# Editing an antibody Fv against a DUF2642 domain-containing protein

Target, a DUF2642 domain-containing protein from Bacillaceae: MTYSFLEEETIYNAMETNSSVSFYVFDHLALGETIITGKTIFIDYNNKHFRLVKDTTEEILYLPFSMISKITK

Starting Fv, numbered sequentially along each chain: VH: QVQLQQPGAELVKPGASVKLSCKASGYTFTNLFMHWVKQRPGRGLEWIGRIYLLKGTAKYNEKFKSKATLTVDKPSSTAYMQLSSLTSEDSAVYYCARDGEGPFIGPAYWGQGTTVTVSS VL: QAVVTQESALTTSPGETVTLTCRSSTGAITYYSYANWVQEKPDHLFTGLIGGTSTRAPGVPARFSGSLIGNKAALTITGAQTEDEAIYFCALNSKGTVVFGGGTKLTVL

Predicted starting complex, target first:
Amino acid sequence: MTYSFLEEETIYNAMETNSSVSFYVFDHLALGETIITGKTIFIDYNNKHFRLVKDTTEEILYLPFSMISKITK
Amino acid sequence: QVQLQQPGAELVKPGASVKLSCKASGYTFTNLFMHWVKQRPGRGLEWIGRIYLLKGTAKYNEKFKSKATLTVDKPSSTAYMQLSSLTSEDSAVYYCARDGEGPFIGPAYWGQGTTVTVSS
Amino acid sequence: QAVVTQESALTTSPGETVTLTCRSSTGAITYYSYANWVQEKPDHLFTGLIGGTSTRAPGVPARFSGSLIGNKAALTITGAQTEDEAIYFCALNSKGTVVFGGGTKLTVL
Repeated sequence: MTYSFLEEETIYNAMETNSSVSFYVFDHLALGETIITGKTIFIDYNNKHFRLVKDTTEEILYLPFSMISKITK
Repeated sequence: QVQLQQPGAELVKPGASVKLSCKASGYTFTNLFMHWVKQRPGRGLEWIGRIYLLKGTAKYNEKFKSKATLTVDKPSSTAYMQLSSLTSEDSAVYYCARDGEGPFIGPAYWGQGTTVTVSS
Repeated sequence: QAVVTQESALTTSPGETVTLTCRSSTGAITYYSYANWVQEKPDHLFTGLIGGTSTRAPGVPARFSGSLIGNKAALTITGAQTEDEAIYFCALNSKGTVVFGGGTKLTVL
């Protein structure tokens, strides 16, 4: 799965507006896709990751951009 | 420099409640999480729960749901854990530990611990 | 319900490389699971070393590194020093909950 500059911009804009978005995440270890909905609280451009708080559980995740196949609002 | 200040000791009677404090300095309460951890000799560490400092919402280890209540006071940058219906099993050292930032998921900065002694 | 298992004790010597491991009873580590390593020295001095599986806390010496090896988390101390004698706790952070291992007593002779 790949990401684009537009995906990074979408993550940034959602973070600035404190908006929840749904991430379609492909986990190469589990060999499956999941949907994770939450708010981005930090973008690590140097490591190409972002820190996310899930809406339902408030679980903290630190995910690579490369796992993101699709973002929906 | 992140620093977490906890009282050194609390002596309490069985059946009572105690409210433990964890005062933070070197950062503002925001999108950060505070963990609480119990340590008894020979029993290692037990995670009690964590509180989202921005929203005051808490998640608990099931073992501690009826024992512990986590709260936060943003103006004083202080997190609290109340332990209820104390028994000798609650005698332990209790730590607060602030979650890390960015890629550091999990407890990063630890308080010195509060020793709670429950005695008749 | 998960049980996190660590070696109970390991012995090393100054200058040697030693690896501590951390395994969950509930299965493989995913991108949604994170390991933490915490050092306990006398007298209840806890220092967070590694979080997010591989990230050192600020000020932690570079000889400490965290990684995944198979389905285990690992703490590697490259060039152990006598001050590294301590108890090392692993914690696995998954689904918003944290489970600590029993700790590994590291002796440096």

All structures and binding outcomes here are computed predictions, not measurements.

## Heavy F104->Y + light Y32->F + light K95->G

Heavy F104 and light K95 hydrogen-bond through their backbones to target R51 and E59, respectively. Light Y32, in CDR-L1, rests on target V25, I36, L61 and L63 and hydrogen-bonds to T34. True or false: these edits weaken predicted binding.

Prediction: False, it strengthens, and this variant becomes the working design. Both backbone bonds persist. Light F32 gives up the hydrogen bond but keeps its neighbors and also packs against target D27, T34 and M67. This largely hydrophobic patch may prefer a ring without a hydroxyl, though no edit can be credited alone.

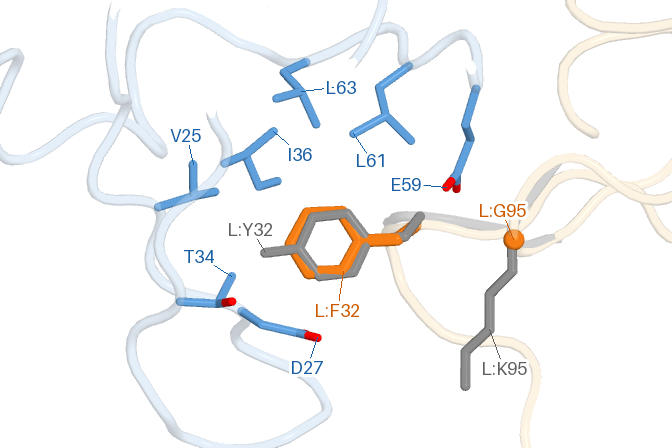
Light Y32->F and K95->G near target V25, I36, E59, L61 and L63, with old side chains gray, new ones orange and target residues blue. Dashes in these pictures mark polar contacts in a single prediction; the text follows the consensus of the predictions, so the two can differ.

## Heavy I105->V + light F32->L

Heavy I105, in CDR-H3, lies against target I60 and Y62, while light F32 covers the hydrophobic patch. Does predicted binding survive these edits intact?

Prediction: Yes, essentially intact, and the working design stays. Heavy V105 reaches only I60, and light L32 just grazes the patch. Smaller hydrophobic side chains seem tolerable despite the thinner contact.

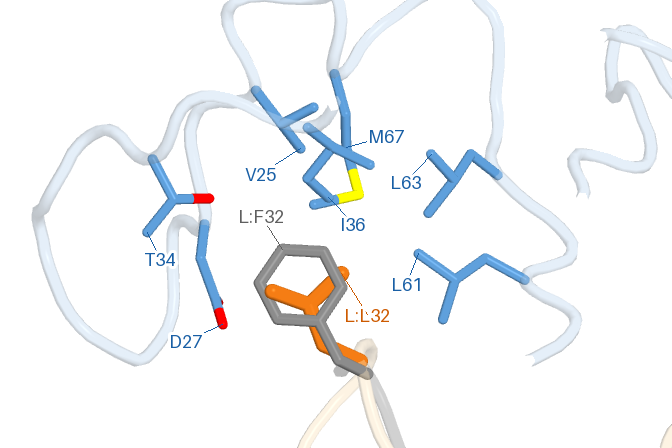
Light F32->L beside target V25, I36, L61, L63 and M67.

## Heavy N31->F

Heavy N31, in CDR-H1, sits against target I41. Is this edit harmful or helpful?

Prediction: Harmful, apparently, so it is dropped. Heavy F31 still meets I41 but finds no further partner. The contacts leave the decline unexplained.

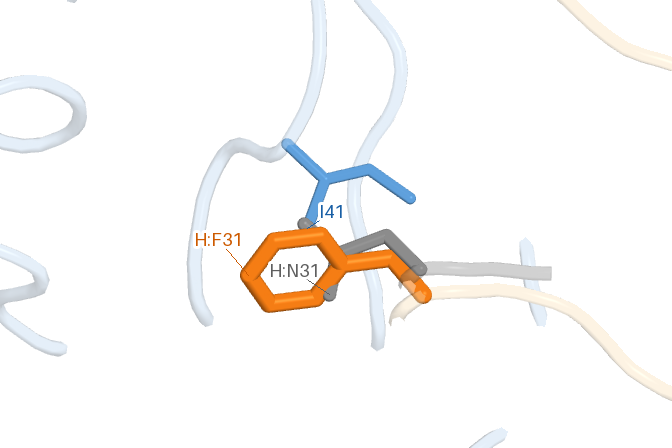
Heavy N31->F beside target I41.

## Heavy Y52->R

Heavy Y52, in CDR-H2, packs against target E58. True or false: with this edit, the Fv is no longer expected to bind as well as the working design.

Prediction: True, it binds less well, and Y52 stays. Arginine might have paired with the glutamate, but heavy R52 only brushes target I41. The ring probably offers packing that a flexible, charged chain cannot replace.

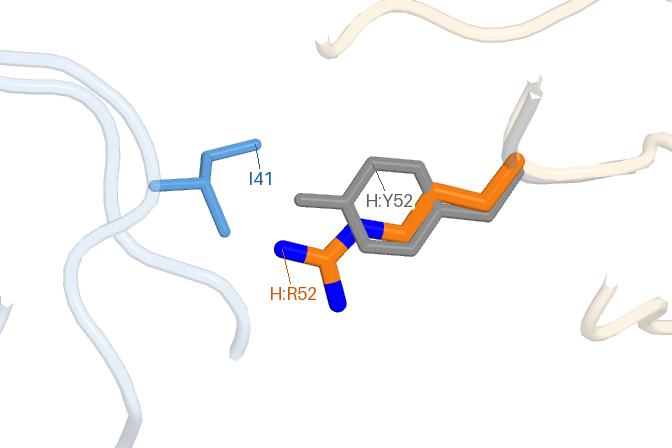
Heavy Y52->R near target I41, with the earlier binder laid onto the variant's pose.

## Heavy R50->M + heavy G102->P + light F32->Y

Heavy R50 hydrogen-bonds to the backbone of target T57 and E58, heavy G102 uses its own backbone to bond to target R51, and light F32 covers the hydrophobic patch. True or false: these edits weaken predicted binding.

Prediction: True, it becomes far weaker, and none is kept. The complex cannot be modelled reliably. Methionine lacks arginine's hydrogen-bond donors and proline constrains the backbone, so either could contribute. Tyrosine at light 32 was compatible with the starting interface, making it a less likely sole cause.

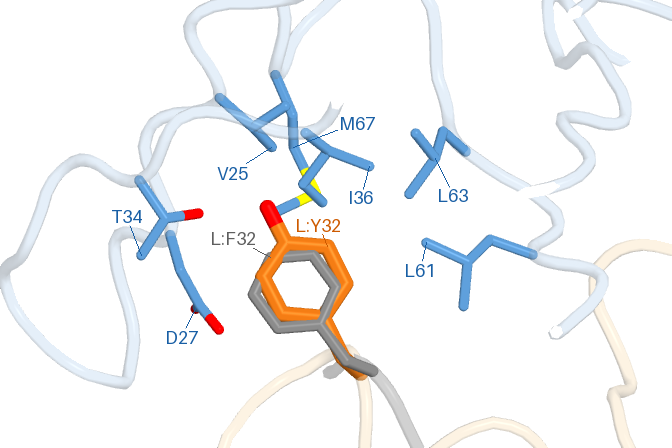
Light F32->Y with target V25, T34, I36, L61 and L63.

## Heavy T57->S + light T30->S + light F32->S

Heavy T57 hydrogen-bonds to target E58, light T30 skims target L29, and light F32 spans the patch around target L61. Does predicted binding survive these edits intact?

Prediction: No, it weakens, and the working design stands. Heavy S57 keeps its bond, light S30 drifts out of contact, and light S32 only grazes target E59 and L61. Light Y31 picks up target V25. Losing hydrophobic bulk at light 32 is the likeliest cost, although it is not isolated.

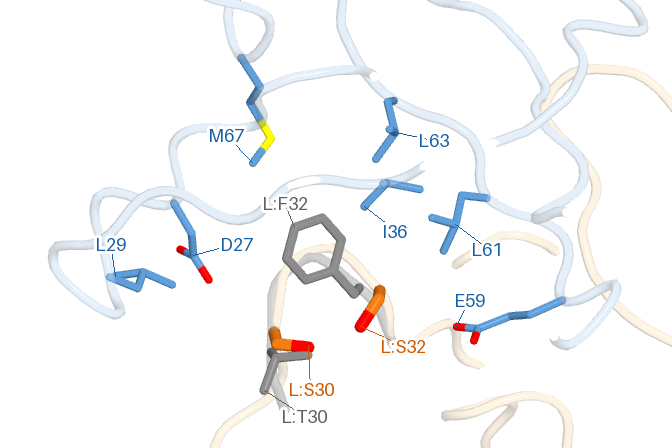
Light F32->S and T30->S near target L29, I36, E59, L61 and L63.

## Light Y31->N

Light Y31, in CDR-L1, leans on target L63, P64 and M67. Is this edit harmful or helpful?

Prediction: Neither, apparently, and it is not adopted. Light N31 hydrogen-bonds to target D27 and touches L29 and M67, while heavy D99 loses its salt bridge to target R51. The new bond may offset these changes, suggesting that a ring is optional here.

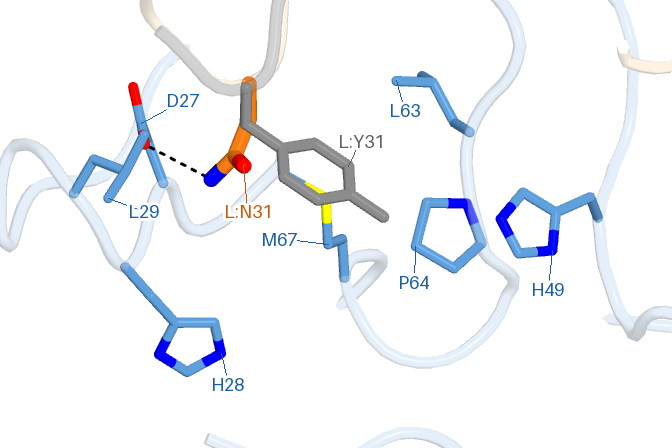
Light Y31->N among target D27, L29, L63, P64 and M67.

## Light I29->L

Light I29, in CDR-L1, makes only glancing contact with target L29. True or false: with this edit, the Fv is no longer expected to bind as well as the working design.

Prediction: False, it binds about as well, and the working design is unchanged. The contact stays marginal, as seems reasonable for similar side chains at the rim.

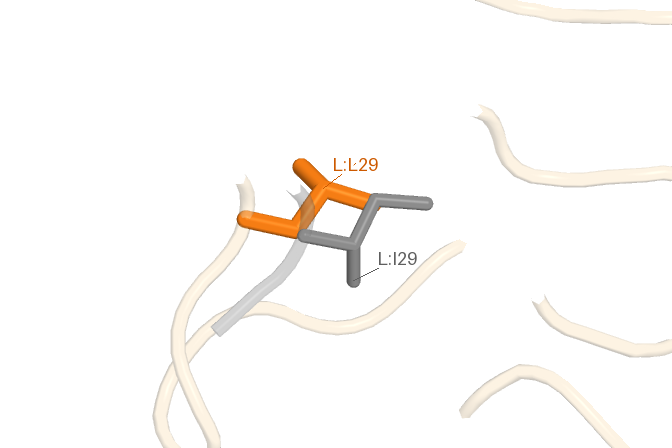
Light I29->L, with no target residue near enough to draw.

## Heavy K55->R + light F32->Y + light G95->Y

Heavy K55 lies near the similarly charged target K39. Light F32 occupies the hydrophobic patch, and the backbone of light G95, in CDR-L3, bonds to target E59. True or false: these edits weaken predicted binding.

Prediction: True, it becomes much weaker, and all are discarded. No dependable arrangement emerges. A bulky ring at light 95 may disturb the backbone contact, but the earlier lysine fitted there, so size alone is an incomplete explanation.

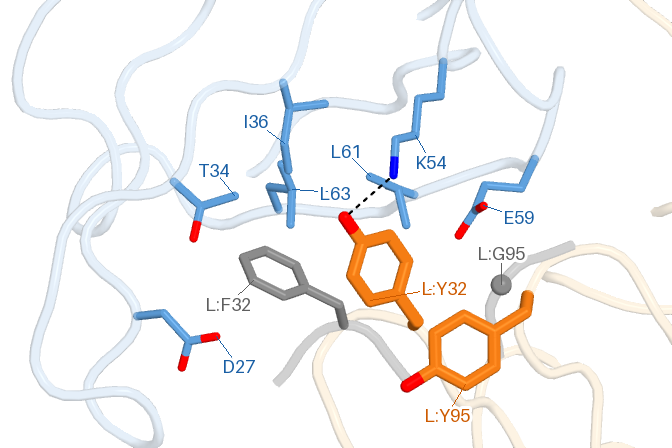
Light F32->Y and G95->Y with target T34, I36, E59, L61 and L63.

## Heavy G100->A

Heavy G100, in CDR-H3, makes a backbone hydrogen bond to target R51. Does predicted binding survive this edit intact?

Prediction: No, it weakens sharply, and glycine stays. One added methyl group leaves the model without a trustworthy placement of the Fv. The loop probably needs glycine's backbone freedom, or has no room for a side chain here.

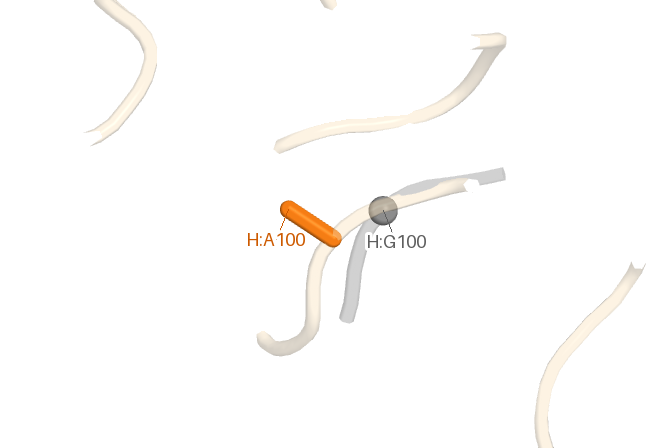
Heavy G100->A, with no target residue within drawing range.

## Heavy G102->W + light Y34->N + light G95->Y

The backbones of heavy G102 and light G95 bond to target R51 and E59, respectively. Light Y34 packs against target L61 and hydrogen-bonds to the backbone of Y62. Are these edits harmful or helpful?

Prediction: Very harmful, apparently, and none is carried forward. How the partners meet is again uncertain. Tryptophan may crowd the loop near R51, asparagine may fall short of tyrosine's contacts, and light Y95 recurs from another poor variant. Their effects cannot be separated.

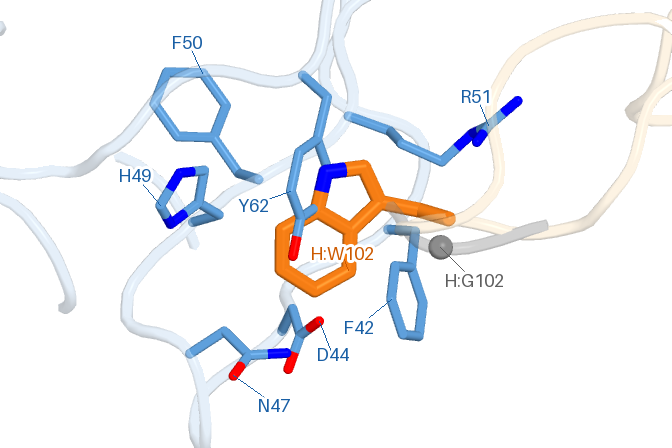
Heavy G102->W near target F42, D44, R51 and Y62, with the variant laid onto the earlier design's pose.

## Heavy F33->M + light N93->L

Heavy F33, in CDR-H1, rests on target V53 and I60. Light N93, in CDR-L3, has no lasting target contact. True or false: with these edits, the Fv is no longer expected to bind as well as the working design.

Prediction: False, it binds better, and both join the working design. Heavy M33 packs against target E58 and I60, while light L93 stays off the target. Heavy R50 trades its bond to the E58 backbone for a salt bridge with that residue. Heavy D99 loses its salt bridge to target R51, and heavy I105 leaves I60. Flexible methionine may let E58 settle more favorably, though light L93 could help indirectly.

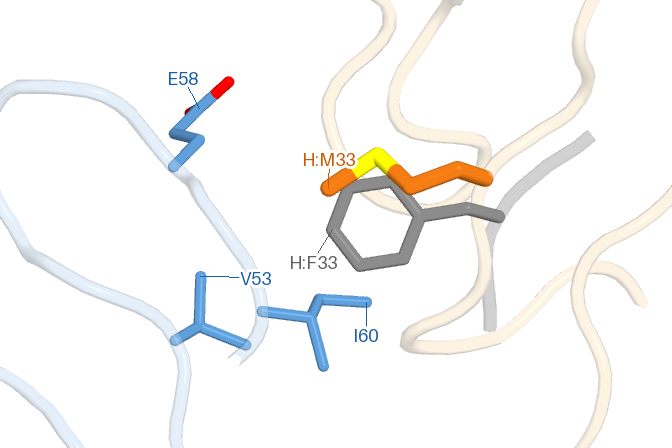
Heavy F33->M beside target V53, E58 and I60.

## Heavy K55->R

Heavy K55, in CDR-H2, now just reaches target E58. True or false: this edit weakens predicted binding.

Prediction: False, it barely shifts, and lysine stays. Heavy R55 forms a salt bridge with E58, perhaps adding little because heavy R50 already pairs with that charge. The result also suggests that this edit alone did not cause the earlier collapse.

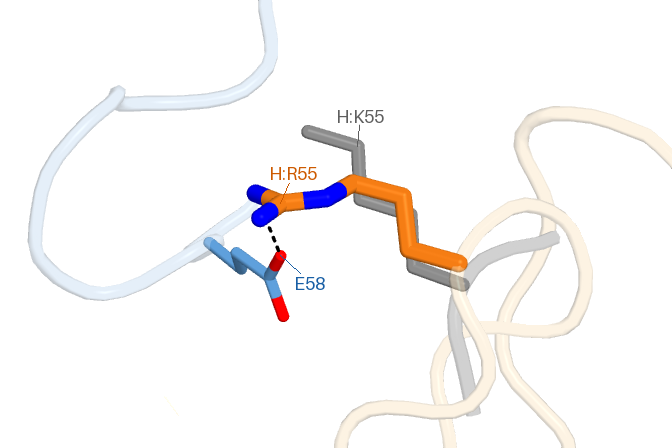
Heavy K55->R beside target E58.

## Heavy A108->E

Heavy A108, in CDR-H3, makes no consistent contact with the target. Does predicted binding survive this edit intact?

Prediction: Yes, and it improves, so E108 enters the working design. The glutamate also stays off the target, and heavy Y104 loses its backbone bond to target R51. The contacts do not explain the gain.

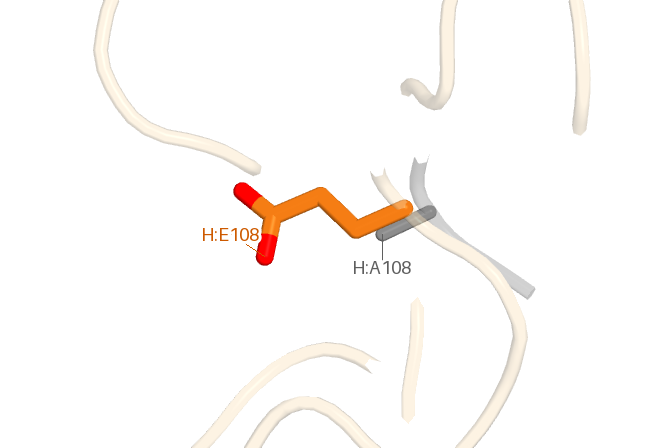
Heavy A108->E, with no target residue close enough to show.

## Heavy M33->H + light Y31->S

Heavy M33 lies against target E58 and I60, and light Y31 now against target M67. Are these edits harmful or helpful?

Prediction: Helpful, apparently, and both are kept. Heavy H33 retains I60 and hydrogen-bonds to the E58 backbone. Light S31 nestles against target D27 and hydrogen-bonds to it. Heavy I105 packs against target I60 and L61, and heavy K55 is no longer near target K39. Both new side chains plausibly help by meeting polar partners, though light N31 reached D27 without a gain and neither edit is tested alone.

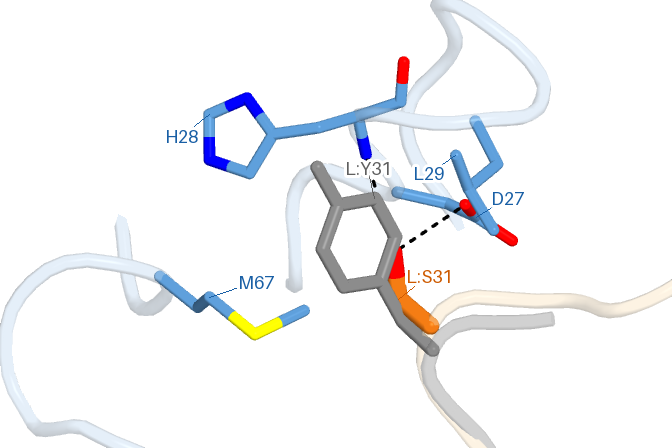
Light Y31->S near target D27, H28, L29 and M67.

## What the target wants from a binder

The last working design is the best overall, with a confidently modelled interface and far better predicted binding than the start. It carries heavy F33->H + F104->Y + A108->E and light Y31->S + Y32->F + N93->L + K95->G.

Final sequences: VH: QVQLQQPGAELVKPGASVKLSCKASGYTFTNLHMHWVKQRPGRGLEWIGRIYLLKGTAKYNEKFKSKATLTVDKPSSTAYMQLSSLTSEDSAVYYCARDGEGPYIGPEYWGQGTTVTVSS VL: QAVVTQESALTTSPGETVTLTCRSSTGAITSFSYANWVQEKPDHLFTGLIGGTSTRAPGVPARFSGSLIGNKAALTITGAQTEDEAIYFCALLSGGTVVFGGGTKLTVL

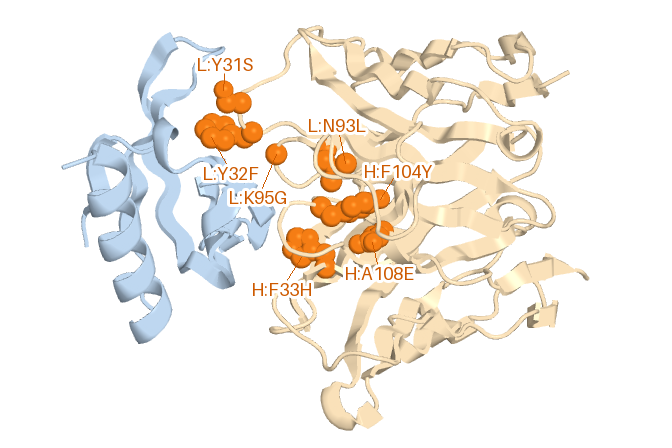
The final complex, with the target pale blue, the binder pale orange and side chains changed from the start as orange spheres.

The predictions favor hydrophobic cover for target V25, I36, L61 and L63. Phenylalanine at light 32 provides it, and leucine seems tolerable. Light Y34, heavy P103 and heavy I105 add packing along target I60 to Y62.

Around target T57 and E58, they favor hydrogen-bonding side chains at heavy H33, R50 and T57, plus the ring of heavy Y52. Light S31 suits target D27. Backbone bonds come from heavy G100 and G102 to target R51, and from light G95 to target E59. Glycine is the safest choice at all three, with the clearest evidence at heavy 100.

The predictions argue against alanine at heavy 100, phenylalanine at heavy 31 and arginine at heavy 52. Less certainly, since these edits came in groups, they disfavor serine at light 32, tyrosine at light 95 and replacing heavy R50, heavy G102 or light Y34. A second salt bridge to target E58 brings no clear predicted gain, while heavy E108 helps without any steady target contact.